# Shaping a minibinder against a bacterial Smr domain

An aspartate sits on a helix of the target, close to a pair of isoleucines, putting a negative charge beside an oily patch. The target is a bacterial Smr domain-containing protein, and the binder is a helical miniprotein of 83 residues. Nothing here was measured in a laboratory: structures and outcomes alike are computed.

Target sequence: MVKIKRETYTLEMQDVKTETRLDLHEKRVHEVEELLSKFIDRAIINDLERLVVIHGKGSGRVQREVWRYLESNPAVSSYEFAGTREGSYGATVVILK

Starting binder: MRRLSEEDREELLRIGEEYAEKDPERARAIFEELFRAIEEIEEINEEAAEEIVRRAIEALRSGGTTYALMFVRNYARALRRAQ

Co-folded model of the target and the binder:
């Protein structure tokens, strides 16, 4: 059980580098909001401003849900398809405020 | 207008425990940051911290973790710049 109280404000040392990429490839549409909101919240906490969300090309269902969610998220400044080196139309670059 | 009350602080902790039941790692990350930032605000202006805690509670009860994080962080940044 995670114990949350005043003396636990100090973050434990992290041995894993902070993720700037989230892979939603092959996730289902109903999973997108939970995973993406969690990822963005972590990014805010770590003071990141540029993220890459990999959703694949497929039927476009995951991509459309990603964009729907990004449009409603108050932390998002802008989003657009990634460039060639970052996944092109299979990924989205997100800029945070 | 009032100082940060023990009731509000306890309510924020209870909300953190509710989130932890669903996702303990996420709750830890979010609430450690919220408390850290609120304490920073409180050191500068206790009355502002009281208002921020109440607004954070309202946001968290409606399911808005991102809004609570952004609000508290942006306010702390503004206070630091004014120093």
């Amino acid at each position: 059980m995670v114990k949350i109280k005043r003396e636990t404000y100090t973050l434990e040392m992290q041995d894993v580098k902070t993720e700037t990429r989230l892979d939603l490839h092959e996730k289902r549409v109903h999973e997108v909001e939970e995973l993406l909101s969690k990822f963005i919240d972590r990014a805010i906490i770590n003071d990141l401003e540029r993220l890459v969300v990999i959703h694949g090309k497929g039927s476009g269902r995951v991509q459309r849900e990603v964009w729907r969610y990004l449009e409603s998220n108050p932390a998002v400044s802008s989003y657009e398809f990634a460039g060639t080196r970052e996944g092109s139309y299979g990924a989205t670059v997100v800029i945070l405020k | 207008m009032r100082r940060l009350s023990e009731e509000d602080r306890e309510e924020l902790l209870r909300i953190g425990e509710e989130y932890a039941e669903k996702d303990p790692e996420r709750a830890r990350a979010i609430f450690e940051e919220l408390f850290r930032a609120i304490e920073e605000i409180e050191e500068i202006n206790e009355e502002a911290a009281e208002e921020i805690v109440r607004r954070a509670i309202e946001a968290l009860r409606s399911g808005g973790t991102t809004y609570a994080l952004m609000f508290v962080r942006n306010y702390a940044r503004a206070l630091r710049r004014a120093q």

That aspartate is target D41. At the start it forms a salt bridge with binder R26 and hydrogen bonds with binder T65 and T66, while binder L69 lies against it and target I45. Each step changes the incumbent, the best binder so far, and is compared with it.

## Step 1

Binder P24 and F35, both in helix 2, have no steady target contact. What follows from P to L at position 24 and F to L at position 35?

Result: A large predicted loss. No reliable pose emerges. The changes may disturb the binder's own structure, but the contacts offer no explanation.

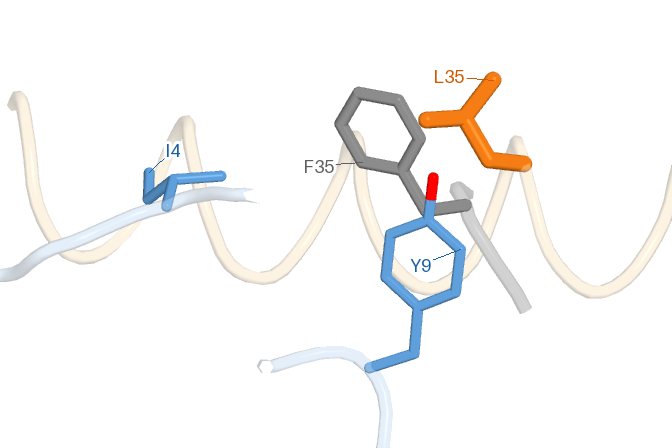
F to L at position 35, overlaid on the earlier pose near target I4 and Y9, with the old side chain gray, the new one orange and target residues blue. Dashes in these pictures mark polar contacts in a single prediction; the text counts only contacts that most of the models share.

## Step 2

Binder R28, also in helix 2, likewise lacks a steady contact. How does R to E at position 28 fare alongside F to Y at position 35?

Result: The pair is expected to reduce affinity sharply. Again the binder cannot be placed with confidence. Reversing a charge near target E12 could cause repulsion, though neither change is tested alone.

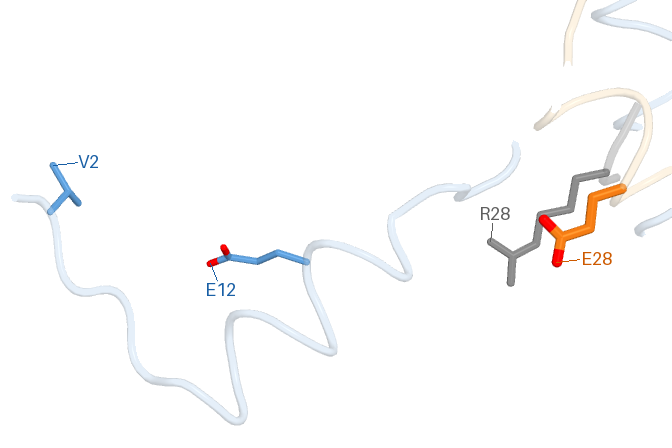
R to E at position 28, with target V2 and E12.

## Step 3

Binder E32 in helix 2 has no steady partner, and Y67 in helix 4 grazes target P74. What about E to S at position 32 with Y to H at position 67?

Result: A predicted gain, and this becomes the incumbent. The pose shifts, bringing S32 and binder F31 against target Y9, while H67 still grazes P74. A small, uncharged serine may let the tyrosine approach, but the credit belongs to the pair.

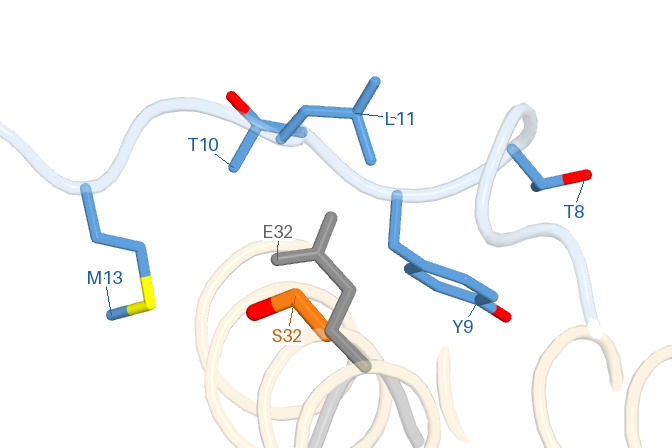
E to S at position 32, with target T8, Y9, T10, L11 and M13.

## Step 4

Binder I30 in helix 2 lightly touches target D41 and I45. What does I to L at position 30 do?

Result: It is predicted to weaken binding greatly. L30 holds no steady contact. The two side chains are isomers, so the likely cause is shape: isoleucine branches nearer the backbone and may fit this spot more closely.

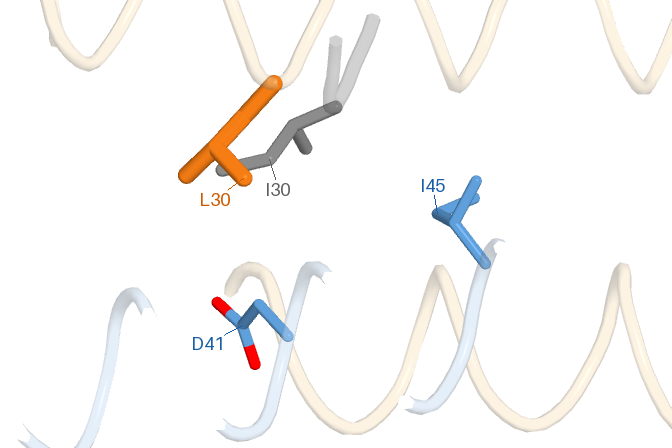
I to L at position 30, with target D41 and I45.

## Step 5

Binder R36 in helix 2 just brushes target R6. What comes of R to H at position 36?

Result: The change is predicted to be harmful. H36 loses that touch, although so faint a contact between like charges hardly explains the outcome.

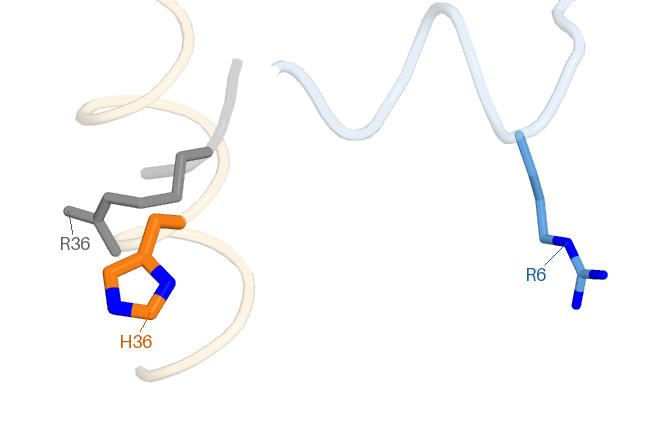
R to H at position 36, with target R6.

## Step 6

Binder F35 now rests on target I4, R6 and Y9, and L69 in helix 4 on target D41 and I45. How do F to M at position 35 and L to R at position 69 fare?

Result: A large loss is predicted, with no trustworthy pose. Arginine could pair with an aspartate in principle, but it may be a poor replacement for leucine against I45. The methionine could also contribute.

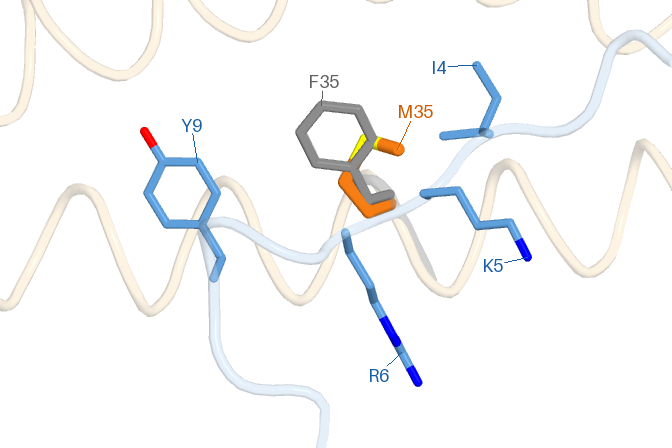
F to M at position 35, overlaid on the earlier pose with target I4, K5, R6 and Y9.

## Step 7

Binder F31 in helix 2 leans on target Y9. What happens with F to N at position 31?

Result: It is predicted to diminish binding severely, and the pose becomes uncertain. A small polar amide probably cannot replace the ring's packing, whether against Y9 or within the binder.

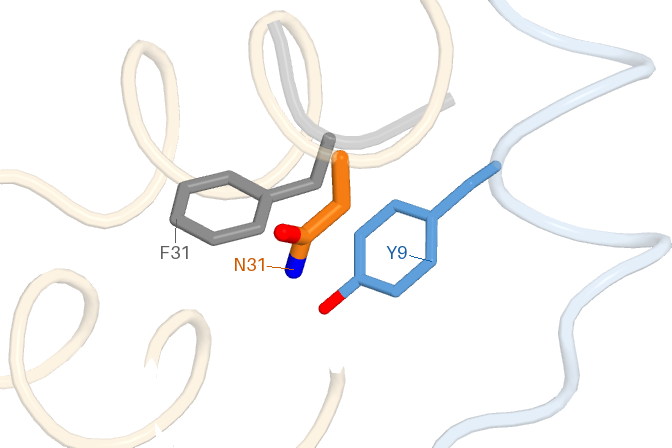
F to N at position 31, with target Y9.

## Step 8

Binder A29 in helix 2 skims target R42 and I45, and H67 skims target P74. What of A to S at position 29, with H back to Y at position 67?

Result: Together they are expected to reduce affinity greatly. S29 brushes only I45, while Y67 sits more fully on P74. Serine's hydroxyl may be unwelcome beside the isoleucine, or the reversion may undo part of step 3.

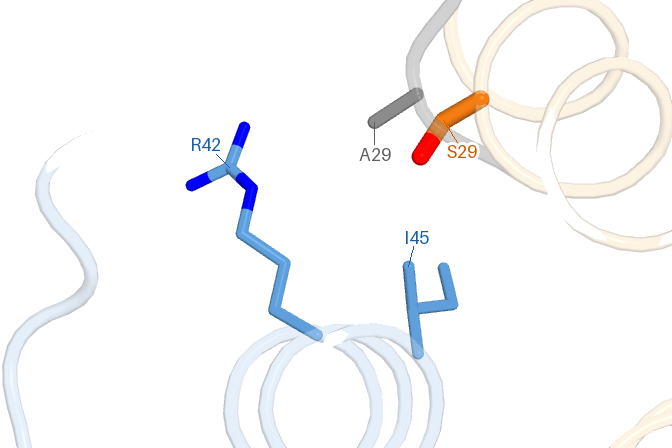
A to S at position 29, with target R42 and I45.

## Step 9

In binder helix 1, L4 contacts target V2 and I4, and E17 has a backbone hydrogen bond with target Y9. What follows L to W at position 4 and E to I at position 17?

Result: The pair is predicted to be harmless, and the incumbent stays. Both positions lose their contacts, and a shift in pose takes binder F31 and F35 off Y9. These contacts with the target's N-terminal stretch appear dispensable.

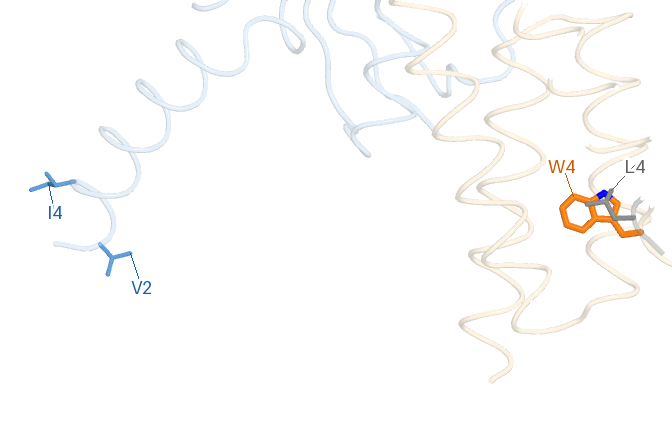
L to W at position 4, with target V2 and I4.

## Step 10

Binder E42 in helix 2 makes glancing contact with target V2, K3 and I4. How does E to F at position 42 fare?

Result: A predicted loss. F42 finds no partner, and the pose moves. Binder R73 and R80 gain contacts with target D47, while F31 and F35 leave target Y9. Since step 9 tolerates that departure, an exposed oily ring may be the real cost.

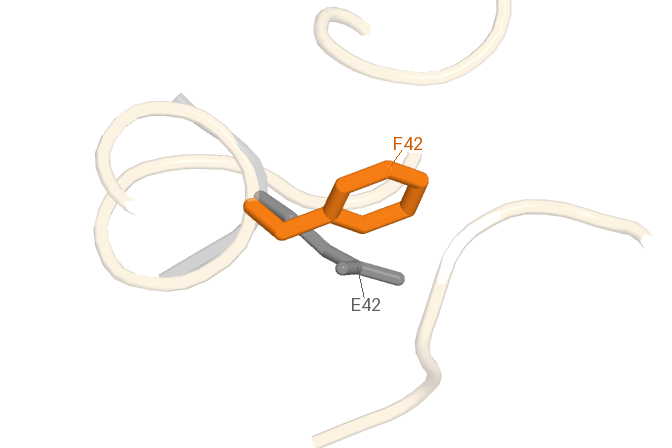
E to F at position 42, with the old binder overlaid on the new pose and no target residue near enough to draw.

## Step 11

Binder E33 in helix 2 lies against target I45. What does E to W at position 33 bring?

Result: It is predicted to boost binding greatly, giving a new incumbent. W33 also lies on I45, and its broad ring probably covers that hydrophobic side chain better than a charged glutamate can. The gain comes although the shifted pose parts binder F31 and F35 from target Y9, and binder R73 from target I44.

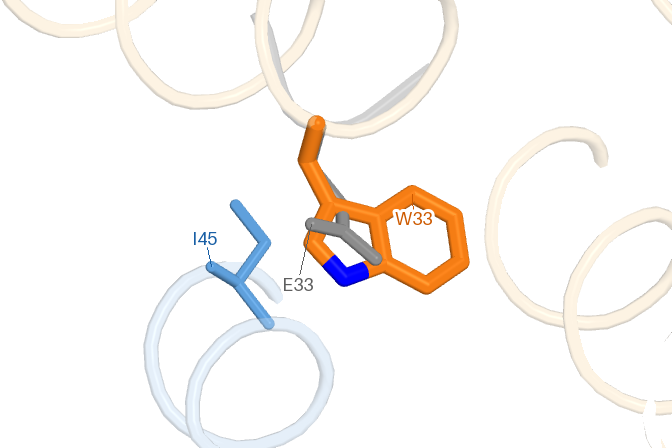
E to W at position 33, with target I45.

## Step 12

Binder R26 in helix 2 hydrogen-bonds to target S37, rests on K38 and forms a salt bridge with D41. Binder A59 in helix 3 has no steady contact. What about R to F at position 26 with A to I at position 59?

Result: The pair is expected to enhance affinity and is carried forward. F26 nestles against target K38, D41 and R42, plausibly on their carbon stems. Binder I30 settles onto D41, and W33 gains a hydrogen bond to the backbone of target I45. I59 remains off the interface, though it may help indirectly.

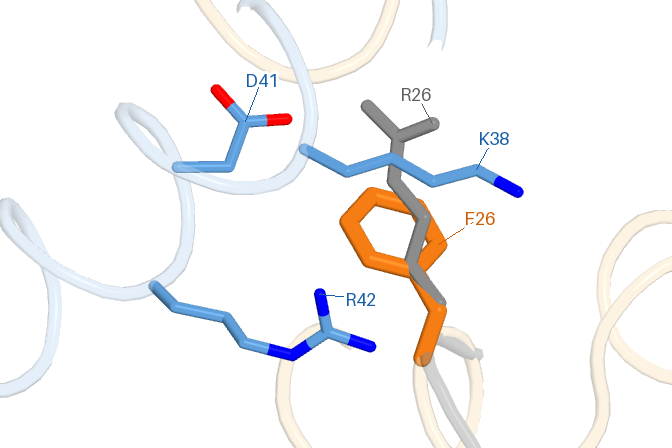
R to F at position 26, with the old binder overlaid on the new pose beside target K38, D41 and R42.

## Step 13

Binder A20 in helix 1 grazes target V2, while T66 in helix 4 hydrogen-bonds to target D41 and touches P74. What comes of A to E at position 20 and T to L at position 66?

Result: A large predicted loss. E20 brushes target Y9, and L66 lies on target N73 and P74 with no bond to D41. Binder M70 moves off target I44 and K97 toward P74. Losing the threonine hydroxyl is a likely cause, though it is not isolated.

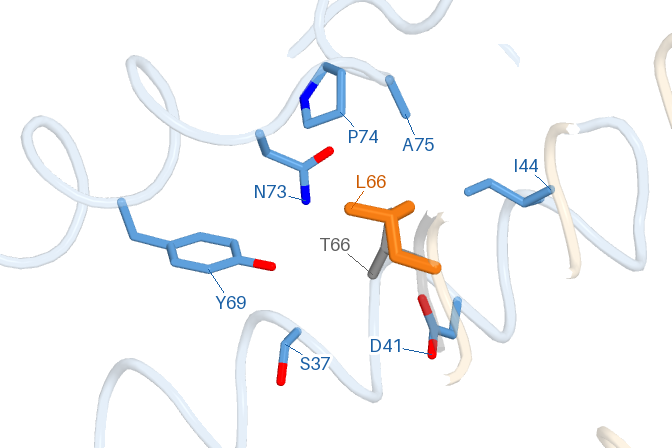
T to L at position 66, with target S37, D41, I44, Y69, N73, P74 and A75.

## Step 14

Binder R36 now has no steady contact, and R77 in helix 4 forms a salt bridge with target D47. How do R to Y at position 36 and R to D at position 77 fare?

Result: Predicted affinity is about the same, so the incumbent stands. Neither new residue engages the target, and binder R28 also loses its salt bridge with target E12. Such bridges may add little when water competes for the charges.

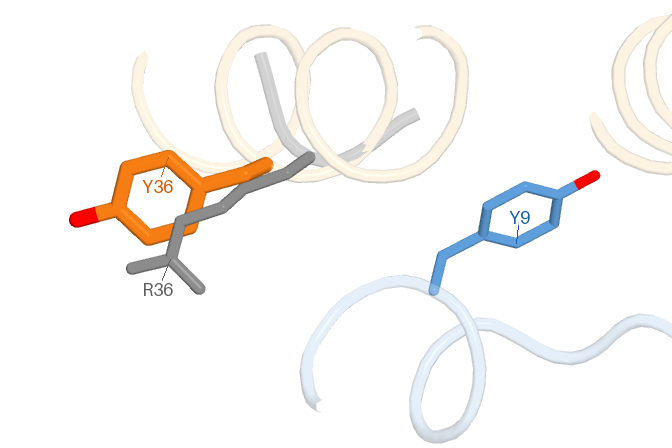
R to Y at position 36, with target Y9.

## Step 15

Binder F26 rests on target K38, D41 and R42, and S32 on target Y9. What follows F to D at position 26 and S to R at position 32?

Result: They are predicted to weaken binding. In a shifted pose, D26 touches K38 and forms a salt bridge with R42, while R32 has no steady partner. The new charge pair may not make up for the lost ring, and the bulk of R32 could also matter.

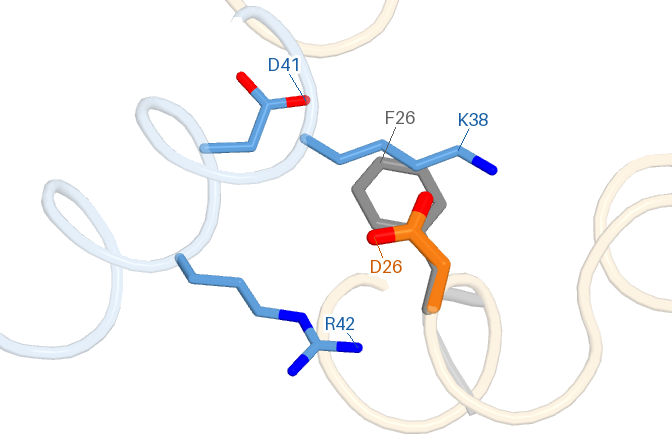
F to D at position 26, with target K38, D41 and R42.

## Step 16

Binder D23, in the loop before helix 2, forms a salt bridge with target K38, and P24 skims target V2. What about D to Q at position 23 and P to Y at position 24?

Result: A loss is predicted. Q23 hydrogen-bonds to target E34 and K38, while Y24 still only skims V2. Neutral bonds may be a poor trade for the salt bridge, or the start of the helix may favor proline.

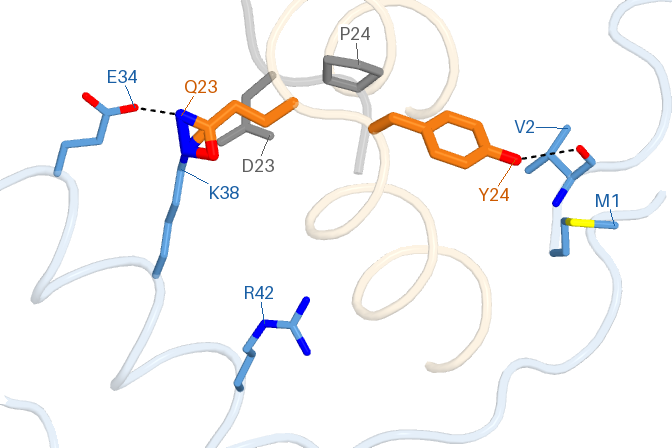
D to Q at position 23 and P to Y at position 24, with target M1, V2, E34, K38 and R42.

## Step 17

In binder helix 1, L13 lies against target I4 and E17 brushes it. What happens with L to S at position 13 and E to R at position 17?

Result: The changes are predicted to be harmless, and the incumbent is kept. Both contacts vanish, as do those of binder R28 with target E12 and binder S32 with target Y9. As in step 9, helix 1 seems to contribute little.

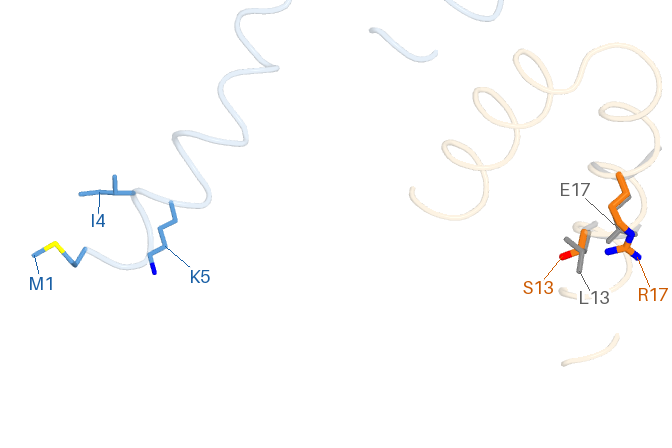
L to S at position 13 and E to R at position 17, with target M1, I4 and K5.

## Step 18

Binder F35 has no steady target contact in the current pose. What does F to N at position 35 do?

Result: No real change in binding is predicted, and the incumbent stays. N35 makes no contact either, and binder S32 leaves target Y9. The ring appears unnecessary here. The losses in steps 1, 2 and 6 may therefore reflect the accompanying changes or the earlier poses.

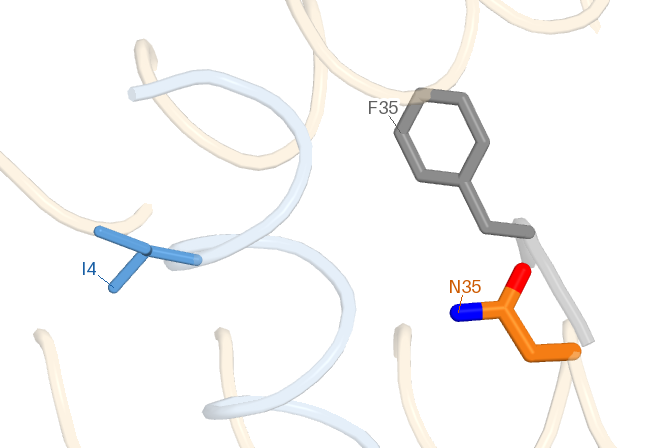
F to N at position 35, with target I4.

## Step 19

In binder helix 2, A27 grazes target I4 and S32 rests on target Y9. How do A to I at position 27 and S to F at position 32 fare?

Result: They are predicted to diminish binding sharply. I27 has no steady contact, and F32 lands on target M13. As the pose shifts, binder F31 meets Y9 and E39 meets I4, but M70 leaves target I44. The extra bulk at either position may push the binder out of register.

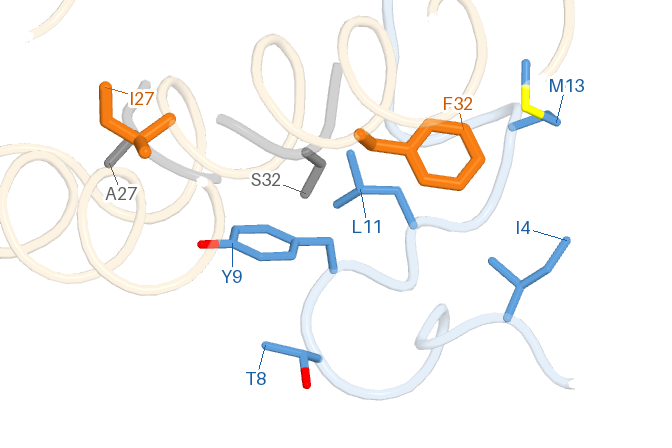
S to F at position 32 and A to I at position 27, with target I4, T8, Y9, L11 and M13.

## The best design

The overall best comes from step 12 and carries F26, S32, W33, I59 and H67. It is predicted to bind far better than the start, with a confidently modelled interface.

Final binder: MRRLSEEDREELLRIGEEYAEKDPEFARAIFSWLFRAIEEIEEINEEAAEEIVRRAIEILRSGGTTHALMFVRNYARALRRAQ

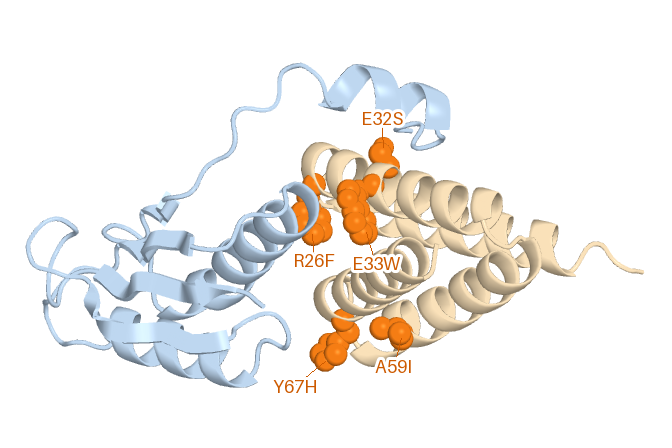
The final complex, with the target pale blue, the binder pale orange and the side chains that differ from the start as orange spheres.

## What this target wants

The predictions favor binder helices 2 and 4 gathered around target D41 and I45. Against I45 they favor hydrophobic side chains, with the clearest evidence for tryptophan over glutamate at position 33 and isoleucine over leucine at position 30. Binder L69 joins this cluster, and M70 covers target I44 and A75.

Target D41 appears to suit hydroxyl partners, supplied by binder T65 and T66. Nearby, the favored design places an aromatic ring at position 26 against target K38 and R42, an aspartate at 23 for K38, a small residue at 32 and histidine at 67 on target P74. These preferences are less certain because they come from paired changes or from contacts alone.

The predictions also caution against asparagine at binder position 31, histidine at 36 and phenylalanine at 42, and more tentatively against charge at 69 or bulk at 27 and 32. Helix 1 contacts and the salt bridges to target E12 and D47 look expendable, so the modelled priority is a close fit around D41 and I45.